The binder covers a largely helical surface of nucleoside triphosphate pyrophosphohydrolase from Enterobacterales, where a patch of aromatic and aliphatic side chains lies beside a run of acidic ones. The binder is a nanobody, and residues are numbered sequentially along each chain, not by an antibody scheme. All structures and binding outcomes here are computed predictions, with nothing measured in an experiment.

Target sequence: MTQSTPLQRLLNIMKTLRDPQNGCPWDRKQTFATIAPYTLEETYEVLDAIERQDYADLRDELGDLLFQVVFYAQMGQEQGLFDFDEVCNAISDKLERRHPHIFGDADAAG

Starting nanobody: QVQLQESGGGLVQAGGSLRLSCAASGNERDLKVIGWYRQAPGKEREFVAAIARRGFTVYADSVKGRFTISRDNAKNTVYLQMNSLKPEDTAVYYCASRMFEYWGQGTQVTVSS

In silico complex, binder last:
Amino acid sequence: MTQSTPLQRLLNIMKTLRDPQNGCPWDRKQTFATIAPYTLEETYEVLDAIERQDYADLRDELGDLLFQVVFYAQMGQEQGLFDFDEVCNAISDKLERRHPHIFGDADAAG
Amino acid sequence: QVQLQESGGGLVQAGGSLRLSCAASGNERDLKVIGWYRQAPGKEREFVAAIARRGFTVYADSVKGRFTISRDNAKNTVYLQMNSLKPEDTAVYYCASRMFEYWGQGTQVTVSS
Repeated sequence: MTQSTPLQRLLNIMKTLRDPQNGCPWDRKQTFATIAPYTLEETYEVLDAIERQDYADLRDELGDLLFQVVFYAQMGQEQGLFDFDEVCNAISDKLERRHPHIFGDADAAG
Repeated sequence: QVQLQESGGGLVQAGGSLRLSCAASGNERDLKVIGWYRQAPGKEREFVAAIARRGFTVYADSVKGRFTISRDNAKNTVYLQMNSLKPEDTAVYYCASRMFEYWGQGTQVTVSS
């Protein structure tokens, strides 16, 4: 259960929860479709925490929302569709493309 | 701290209807999504339908068009309207939240031919 980083710990927890033999019966039976209602609710909980300016609750609800992403990534990996790293790289690549004034090869002095 | 209590099961003829109720109590955070599951003797528990507090629904393919899930947030109660019932719908029906520790006791539905 000991992890090198908090993110790696979370990813390993999710993999364990979906283990076919020793995982949680509920978690290992879920699909993209059956998880979708939770994603909707966790998103609104984040918005509610922001509106109330309850930042302890915001931290917790962000964790619940992050776990949805981790859940989808685990299911994607099981089906050979994508994994968590690919999700992260896809958004990172997009952000770098859209902000060349920050992340471009802009050493004009050289 | 979530308590779930199913009711409304019974014996019904094929083609008939039943309405199940799931009365829930506990913190509203723990009741964001409530689902129905069913288990026939000797079979694994299978997903039937779920509903989010804000009304988003999902159904198993085997019940689409015959079953309707609905929710009354003021009463903390989720309903499963089951129409056009078939003998293969015979099972113990459970409502549950995300945490599997919060299953109800179940309600028996028996559909005779």

Each variant is compared with the parent sequence, the best design up to that point. Substitutions are always in the binder.

## Variant 1: K32Y

With K32Y in CDR1, predicted affinity falls. The parent's lysine lies against target E41 and E45 and forms a salt bridge with E42. The variant cannot be placed reliably on the target, but a neutral ring is plausibly a poor exchange for a positive charge among these glutamates.

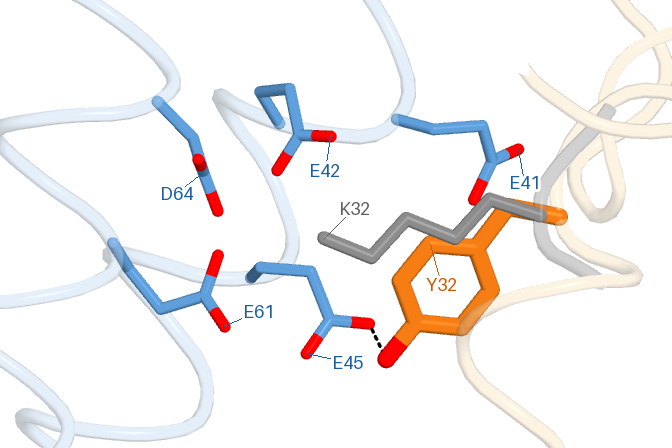
K32Y with target E41, E42, E45, E61 and D64, showing the old side chain in gray, the new one in orange and target residues in blue. Only one of the repeated predictions is pictured each time, with dashes for its possible hydrogen bonds; the text goes by what most predictions agree on, which may be fewer bonds.

## Variant 2: V33K and S97K

Combining V33K in CDR1 with S97K in CDR3 weakens the modelled interaction. Binder V33 rests on target P37 and Y38, while S97 only grazes target W26 and Y38. Long, charged lysines may suit these largely nonpolar neighbors poorly, though the variant's pose is uncertain and neither substitution can be singled out.

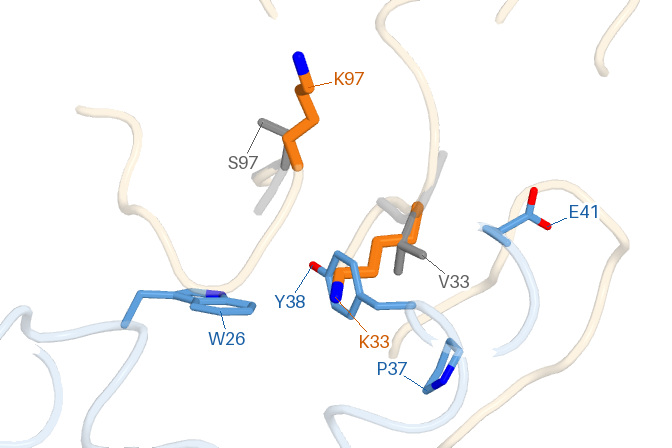
V33K and S97K laid onto the parent's pose, with target W26, P37, Y38 and E41.

## Variant 3: F100G

The CDR3 substitution F100G is computed to be favorable. The phenylalanine contacts target C24, whereas the glycine merely brushes target W26. Elsewhere, binder M99 gains contact and a backbone hydrogen bond with target Y38, binder R29 gains a salt bridge with target E61, and binder R98 loses contact with W26. Removing the ring may let the loop settle differently. F100G joins the parent sequence.

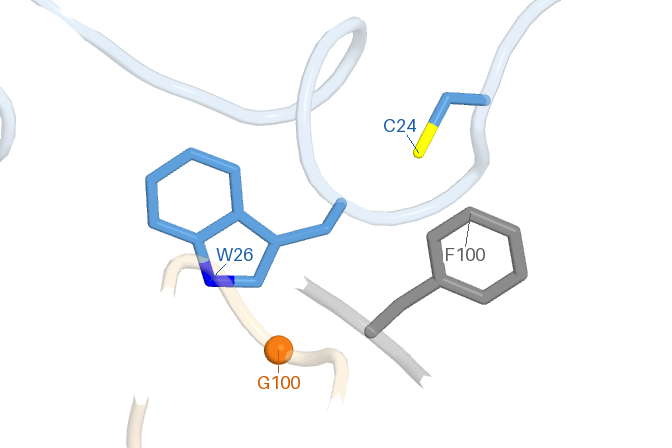
F100G with target C24 and W26.

## Variant 4: V33T and R53H

Predicted affinity falls sharply when V33T is paired with R53H in CDR2, and no dependable pose emerges. Threonine puts a hydroxyl where valine meets target P37 and Y38. Histidine, short and mostly neutral, replaces an arginine that forms salt bridges with target E41 and E45 and a backbone hydrogen bond to E41. Either could contribute.

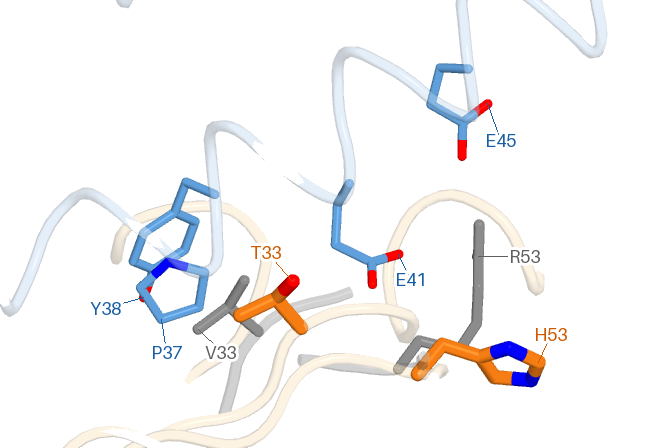
V33T and R53H with target P37, Y38, E41 and E45.

## Variant 5: R54I and V58L

The CDR2 pair R54I and V58L underperforms by a wide margin in silico. Binder R54 lies along target E41 and Y44 and pairs its charge with E41 and D48, which isoleucine cannot do. Binder V58 fits against target A33 and P37, where leucine may be too long. The new contacts are unresolved, and the two effects cannot be separated.

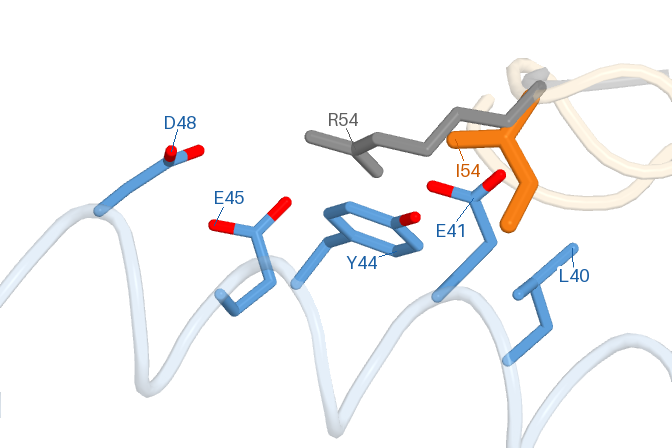
R54I laid onto the parent's pose, with target L40, E41, Y44, E45 and D48.

## Variant 6: K32R

K32R is expected to give a weaker binder. The parent's lysine touches target E41 and forms a salt bridge with E42. Arginine keeps the charge, yet the variant has no trustworthy pose, so the contacts leave this result unexplained.

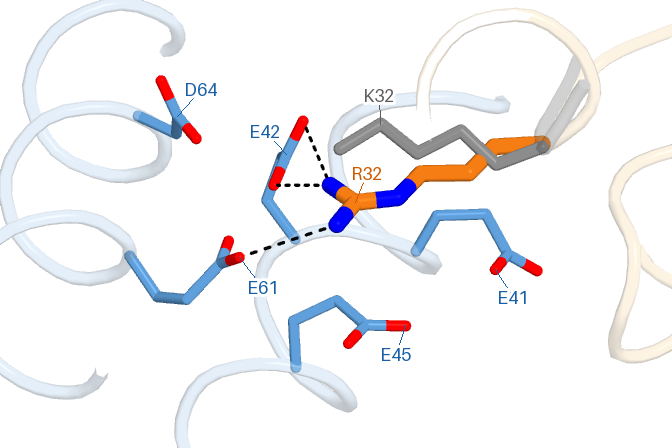
K32R with target E41, E42, E45, E61 and D64.

## Variant 7: K32N

With K32N, the modelled interaction gets much weaker. Asparagine is shorter than lysine and uncharged, so it cannot keep the salt bridge to target E42. Although the binding geometry is uncertain, the result suggests that polarity alone is not enough here.

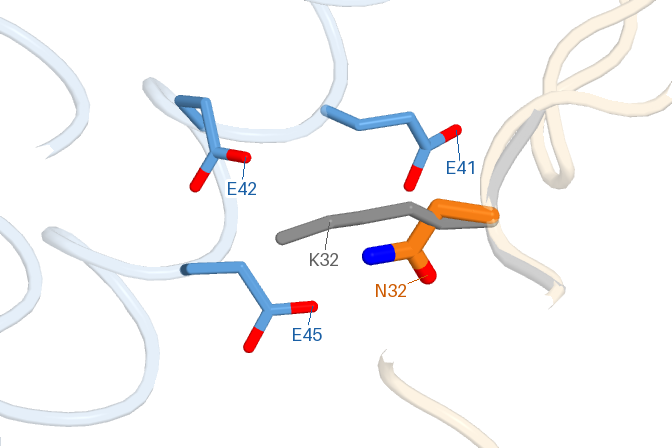
K32N laid onto the parent's pose, with target E41, E42 and E45.

## Variant 8: V33Y

V33Y is computed to be strongly unfavorable. Valine presents a compact hydrophobic surface to target P37 and Y38, and the much larger tyrosine leaves the complex without a clear pose. Together with the lysine and threonine variants, this hints at a site suited to a small, nonpolar side chain.

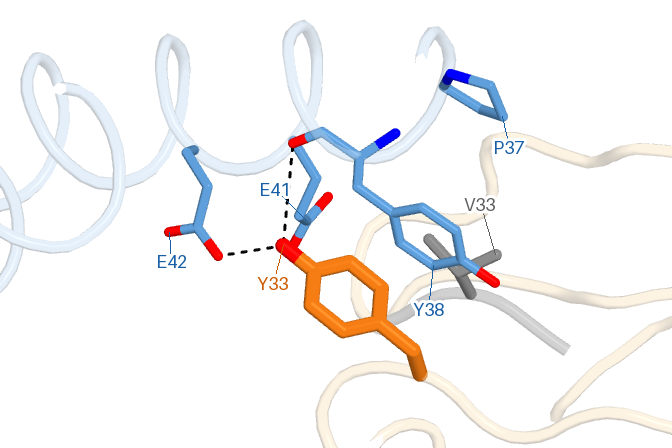
V33Y with target P37, Y38, E41 and E42.

## Variant 9: R53A and G100R

Together, R53A and G100R lower predicted affinity steeply. Alanine gives up the salt bridges from binder R53 to target E41 and E45, while arginine adds bulk and charge where glycine only skims target W26. With no reliable pose, this variant alone cannot apportion the loss.

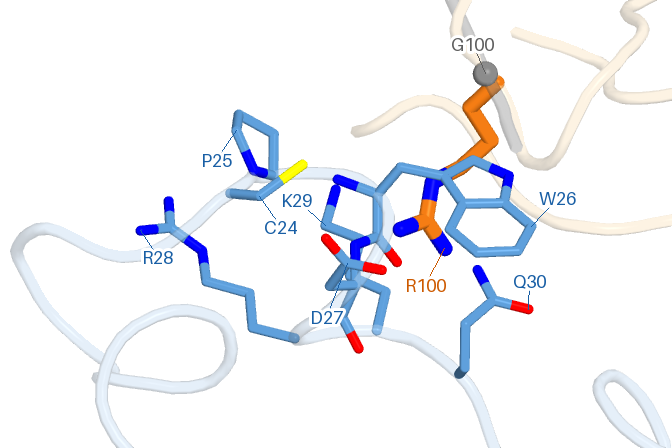
G100R laid onto the parent's pose, with target residues C24 through Q30, including W26.

## Variant 10: R53A

On its own, R53A underperforms in silico. Its placement is uncertain, but a methyl group cannot replace arginine's charge pairing with target E41 and E45. The drop is smaller than in variant 9, suggesting that G100R adds a penalty there.

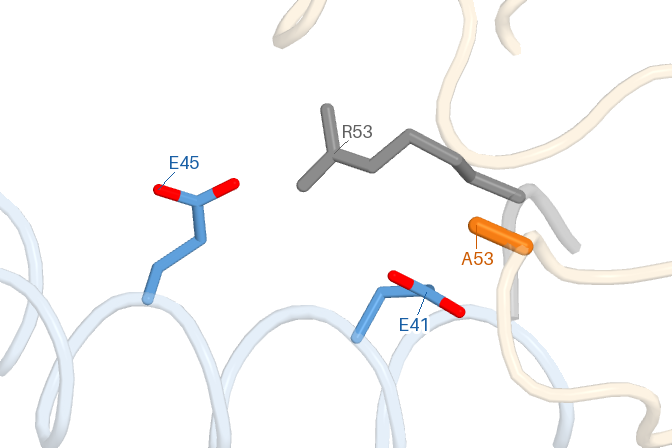
R53A with target E41 and E45.

## Variant 11: R53H

R53H alone weakens the modelled interaction. No pose is well supported, and histidine probably lacks the reach and steady charge to engage target E41 and E45 as arginine does. The larger loss in variant 4 implies that V33T carries a cost too, at least alongside R53H.

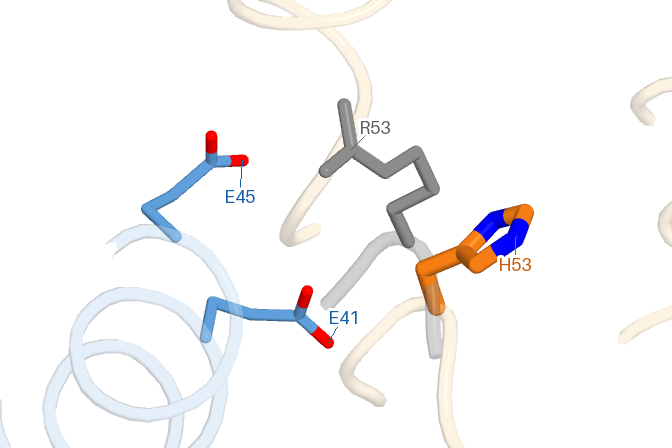
R53H with target E41 and E45.

## Variant 12: K32R and M99Y

Predicted affinity rises when K32R is combined with M99Y in CDR3. Where lysine forms a salt bridge with target E42, arginine also reaches E45 and E61. Tyrosine keeps methionine's contacts with target W26 and Y38, including the backbone hydrogen bond to Y38, and adds contact with F67 and hydrogen bonds to E42 and Q68. Binder framework residues Y37 and W103 also come to rest against W26.

A hydroxyl-bearing ring suits this meeting of aromatic and polar groups. Since K32R alone is computed to be unfavorable, tyrosine may provide the benefit or help position the arginine, but M99Y is not tested alone. Both substitutions enter the parent sequence.

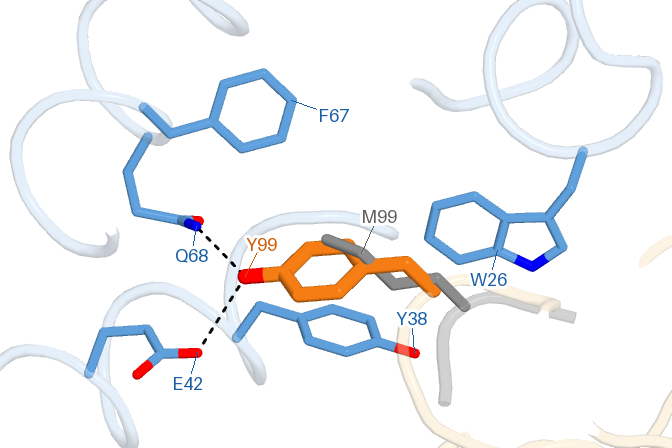
M99Y with target W26, Y38, E42, F67 and Q68.

## Variant 13: R32H and Y99I

The variant carrying R32H and Y99I is expected to be a far weaker binder, and its pose is unresolved. Histidine is unlikely to sustain arginine's salt bridges to target E42, E45 and E61. Isoleucine has neither the ring that meets target W26, Y38 and F67 nor a hydroxyl for E42 and Q68. Both losses may matter.

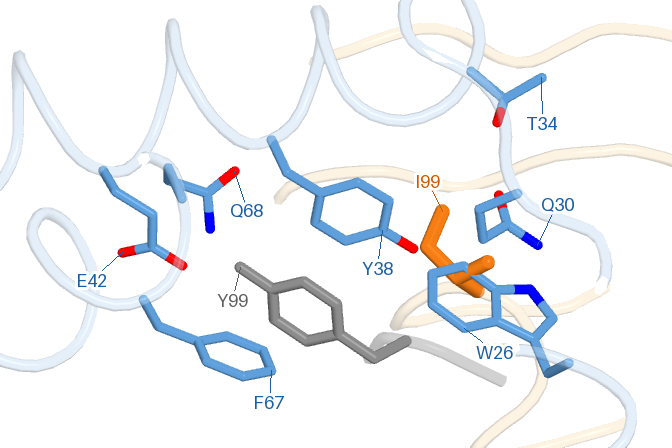
Y99I laid onto the parent's pose, with target W26, Y38, E42, F67 and Q68 among the residues drawn.

## Variant 14: A52S and F56M

A52S with F56M, both in CDR2, outperforms the parent sequence in silico. Serine keeps alanine's contacts with target P37 and E41 and adds a hydrogen bond to E41. Methionine retains phenylalanine's contacts with target A36 and L40, though not P37. The added hydrogen bond and a more flexible hydrophobic side chain are both plausible explanations, and the pair is carried forward together.

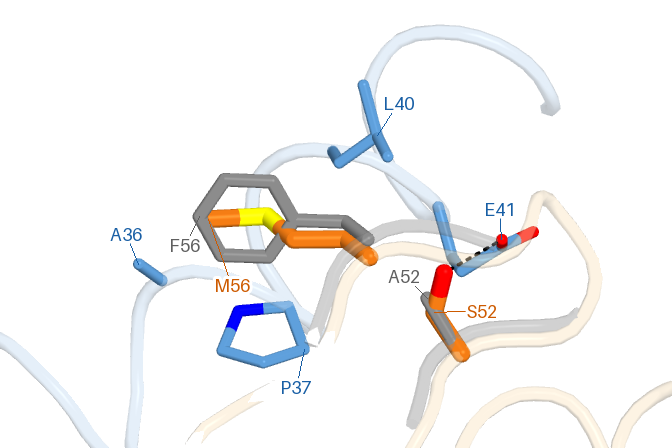
F56M and A52S with target A36, P37, L40 and E41.

## Variant 15: L31N

The modelled interaction gets stronger with L31N in CDR1. Neither leucine nor asparagine contacts the target consistently. Binder R29 gains a salt bridge with target E45, while those from binder R53 to E41 and from binder R54 to E45 disappear. These shifts do not clearly explain the gain, which may arise indirectly through loop shape. L31N is kept.

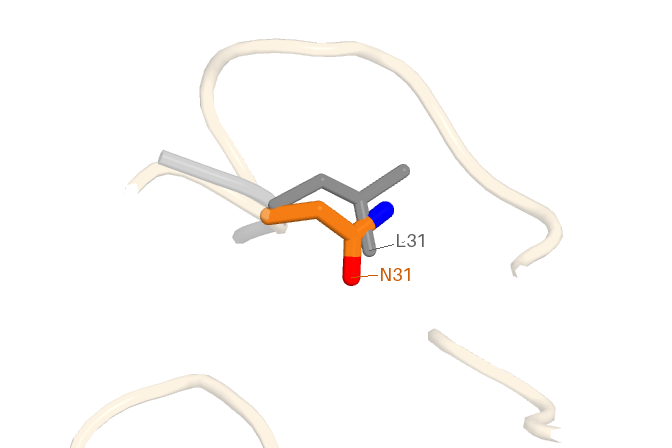
L31N, with no target residue close enough to be drawn.

## Variant 16: S52V and R53Y

S52V combined with R53Y is computed to be highly unfavorable. Valine removes the hydroxyl that can hydrogen-bond to target E41 and adds bulk beside P37. Tyrosine removes the charge that pairs with target E45. The variant lacks a credible pose, and the loss cannot be assigned to either substitution.

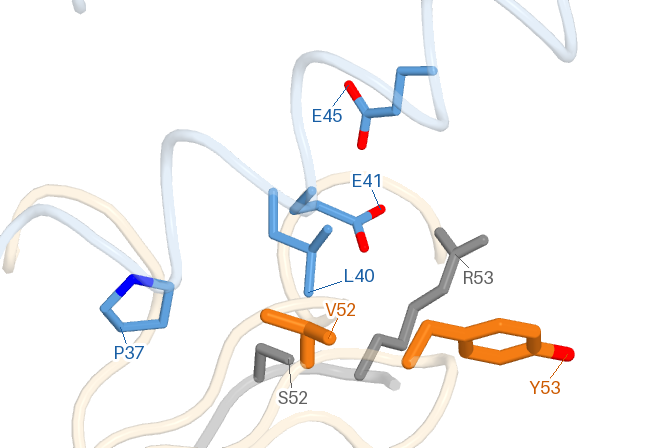
S52V and R53Y with target P37, L40, E41 and E45.

## Variant 17: R32K and M56E

With R32K and M56E, predicted affinity drops a long way. The parent's arginine forms salt bridges with target E42, E61 and D64, of which lysine keeps only E42. Glutamate at binder position 56 touches target L40 but loses methionine's contacts with A36 and P37, and it brings negative charge to a nonpolar patch on an acidic surface. Both changes could contribute, and a regained salt bridge from binder R53 to target E41 does not make up for them.

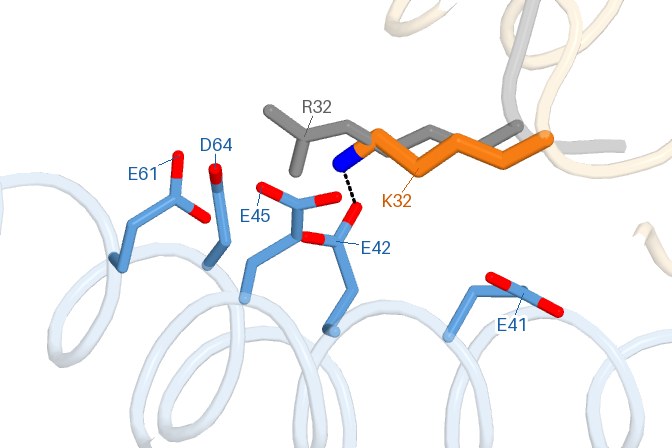
R32K with target E41, E42, E45, E61 and D64.

## Variant 18: R32G and G100N

Pairing R32G with G100N makes the modelled interaction much weaker. Glycine loses arginine's salt bridges to target E42, E61 and D64 and only just reaches E41. Asparagine gains contact and a hydrogen bond with target W26, and binder R29 comes against target E45. However, binder Y37, F47 and V58 lose their contacts with target W26, T34 and P37, respectively. The individual effects are not isolated, but a new hydrogen bond evidently need not offset losses across an interface.

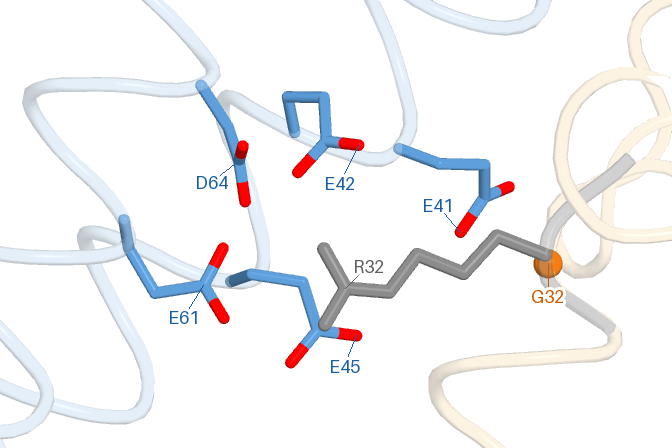
R32G with target E41, E42, E45, E61 and D64.

## The resulting design

The best design is variant 15, which carries L31N, K32R, A52S, F56M, M99Y and F100G. It is expected to be a far stronger binder than the starting nanobody, and its interface is predicted with confidence.

Final sequence: QVQLQESGGGLVQAGGSLRLSCAASGNERDNRVIGWYRQAPGKEREFVAAISRRGMTVYADSVKGRFTISRDNAKNTVYLQMNSLKPEDTAVYYCASRYGEYWGQGTQVTVSS

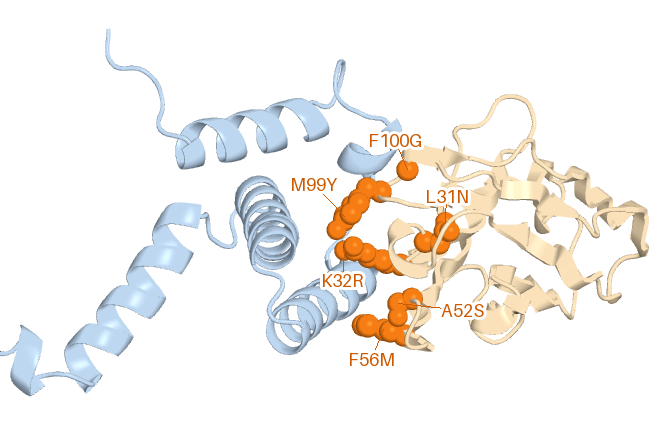
The whole final complex, with the target in pale blue, the binder in pale orange and side chains that differ from the start as orange spheres.

## What this target wants

The predictions favor long, positively charged side chains facing the target's acidic residues. Binder R32 pairs with target E42, E61 and D64, R53 with E45, R54 with E41, and R29 with E45, D57 and E61. Binder R53 and R54 also make backbone hydrogen bonds to E41, and the small S52 adds a hydrogen bond of its own. Arginine at position 32 is favored only in designs that also have Y99.

At the target's aromatic cluster of W26, Y38 and F67, the predictions favor binder Y99, which also hydrogen-bonds to E42 and Q68. Binder Y37 and W103 flank W26, and glycine is the preferred residue among those tried at position 100. The nonpolar stretch around target A33, A36, P37 and L40 is covered by modestly sized hydrophobic side chains, binder V33, M56 and V58. Binder position 31 does better in silico with asparagine than leucine, despite making no steady contact.

The predictions argue against removing the positive charge at binder position 32 or 53, and against bulk or polarity at 33. On the less direct evidence of paired substitutions, they also discourage losing R54 or Y99, placing an acid at 56, or restoring a large side chain at 100.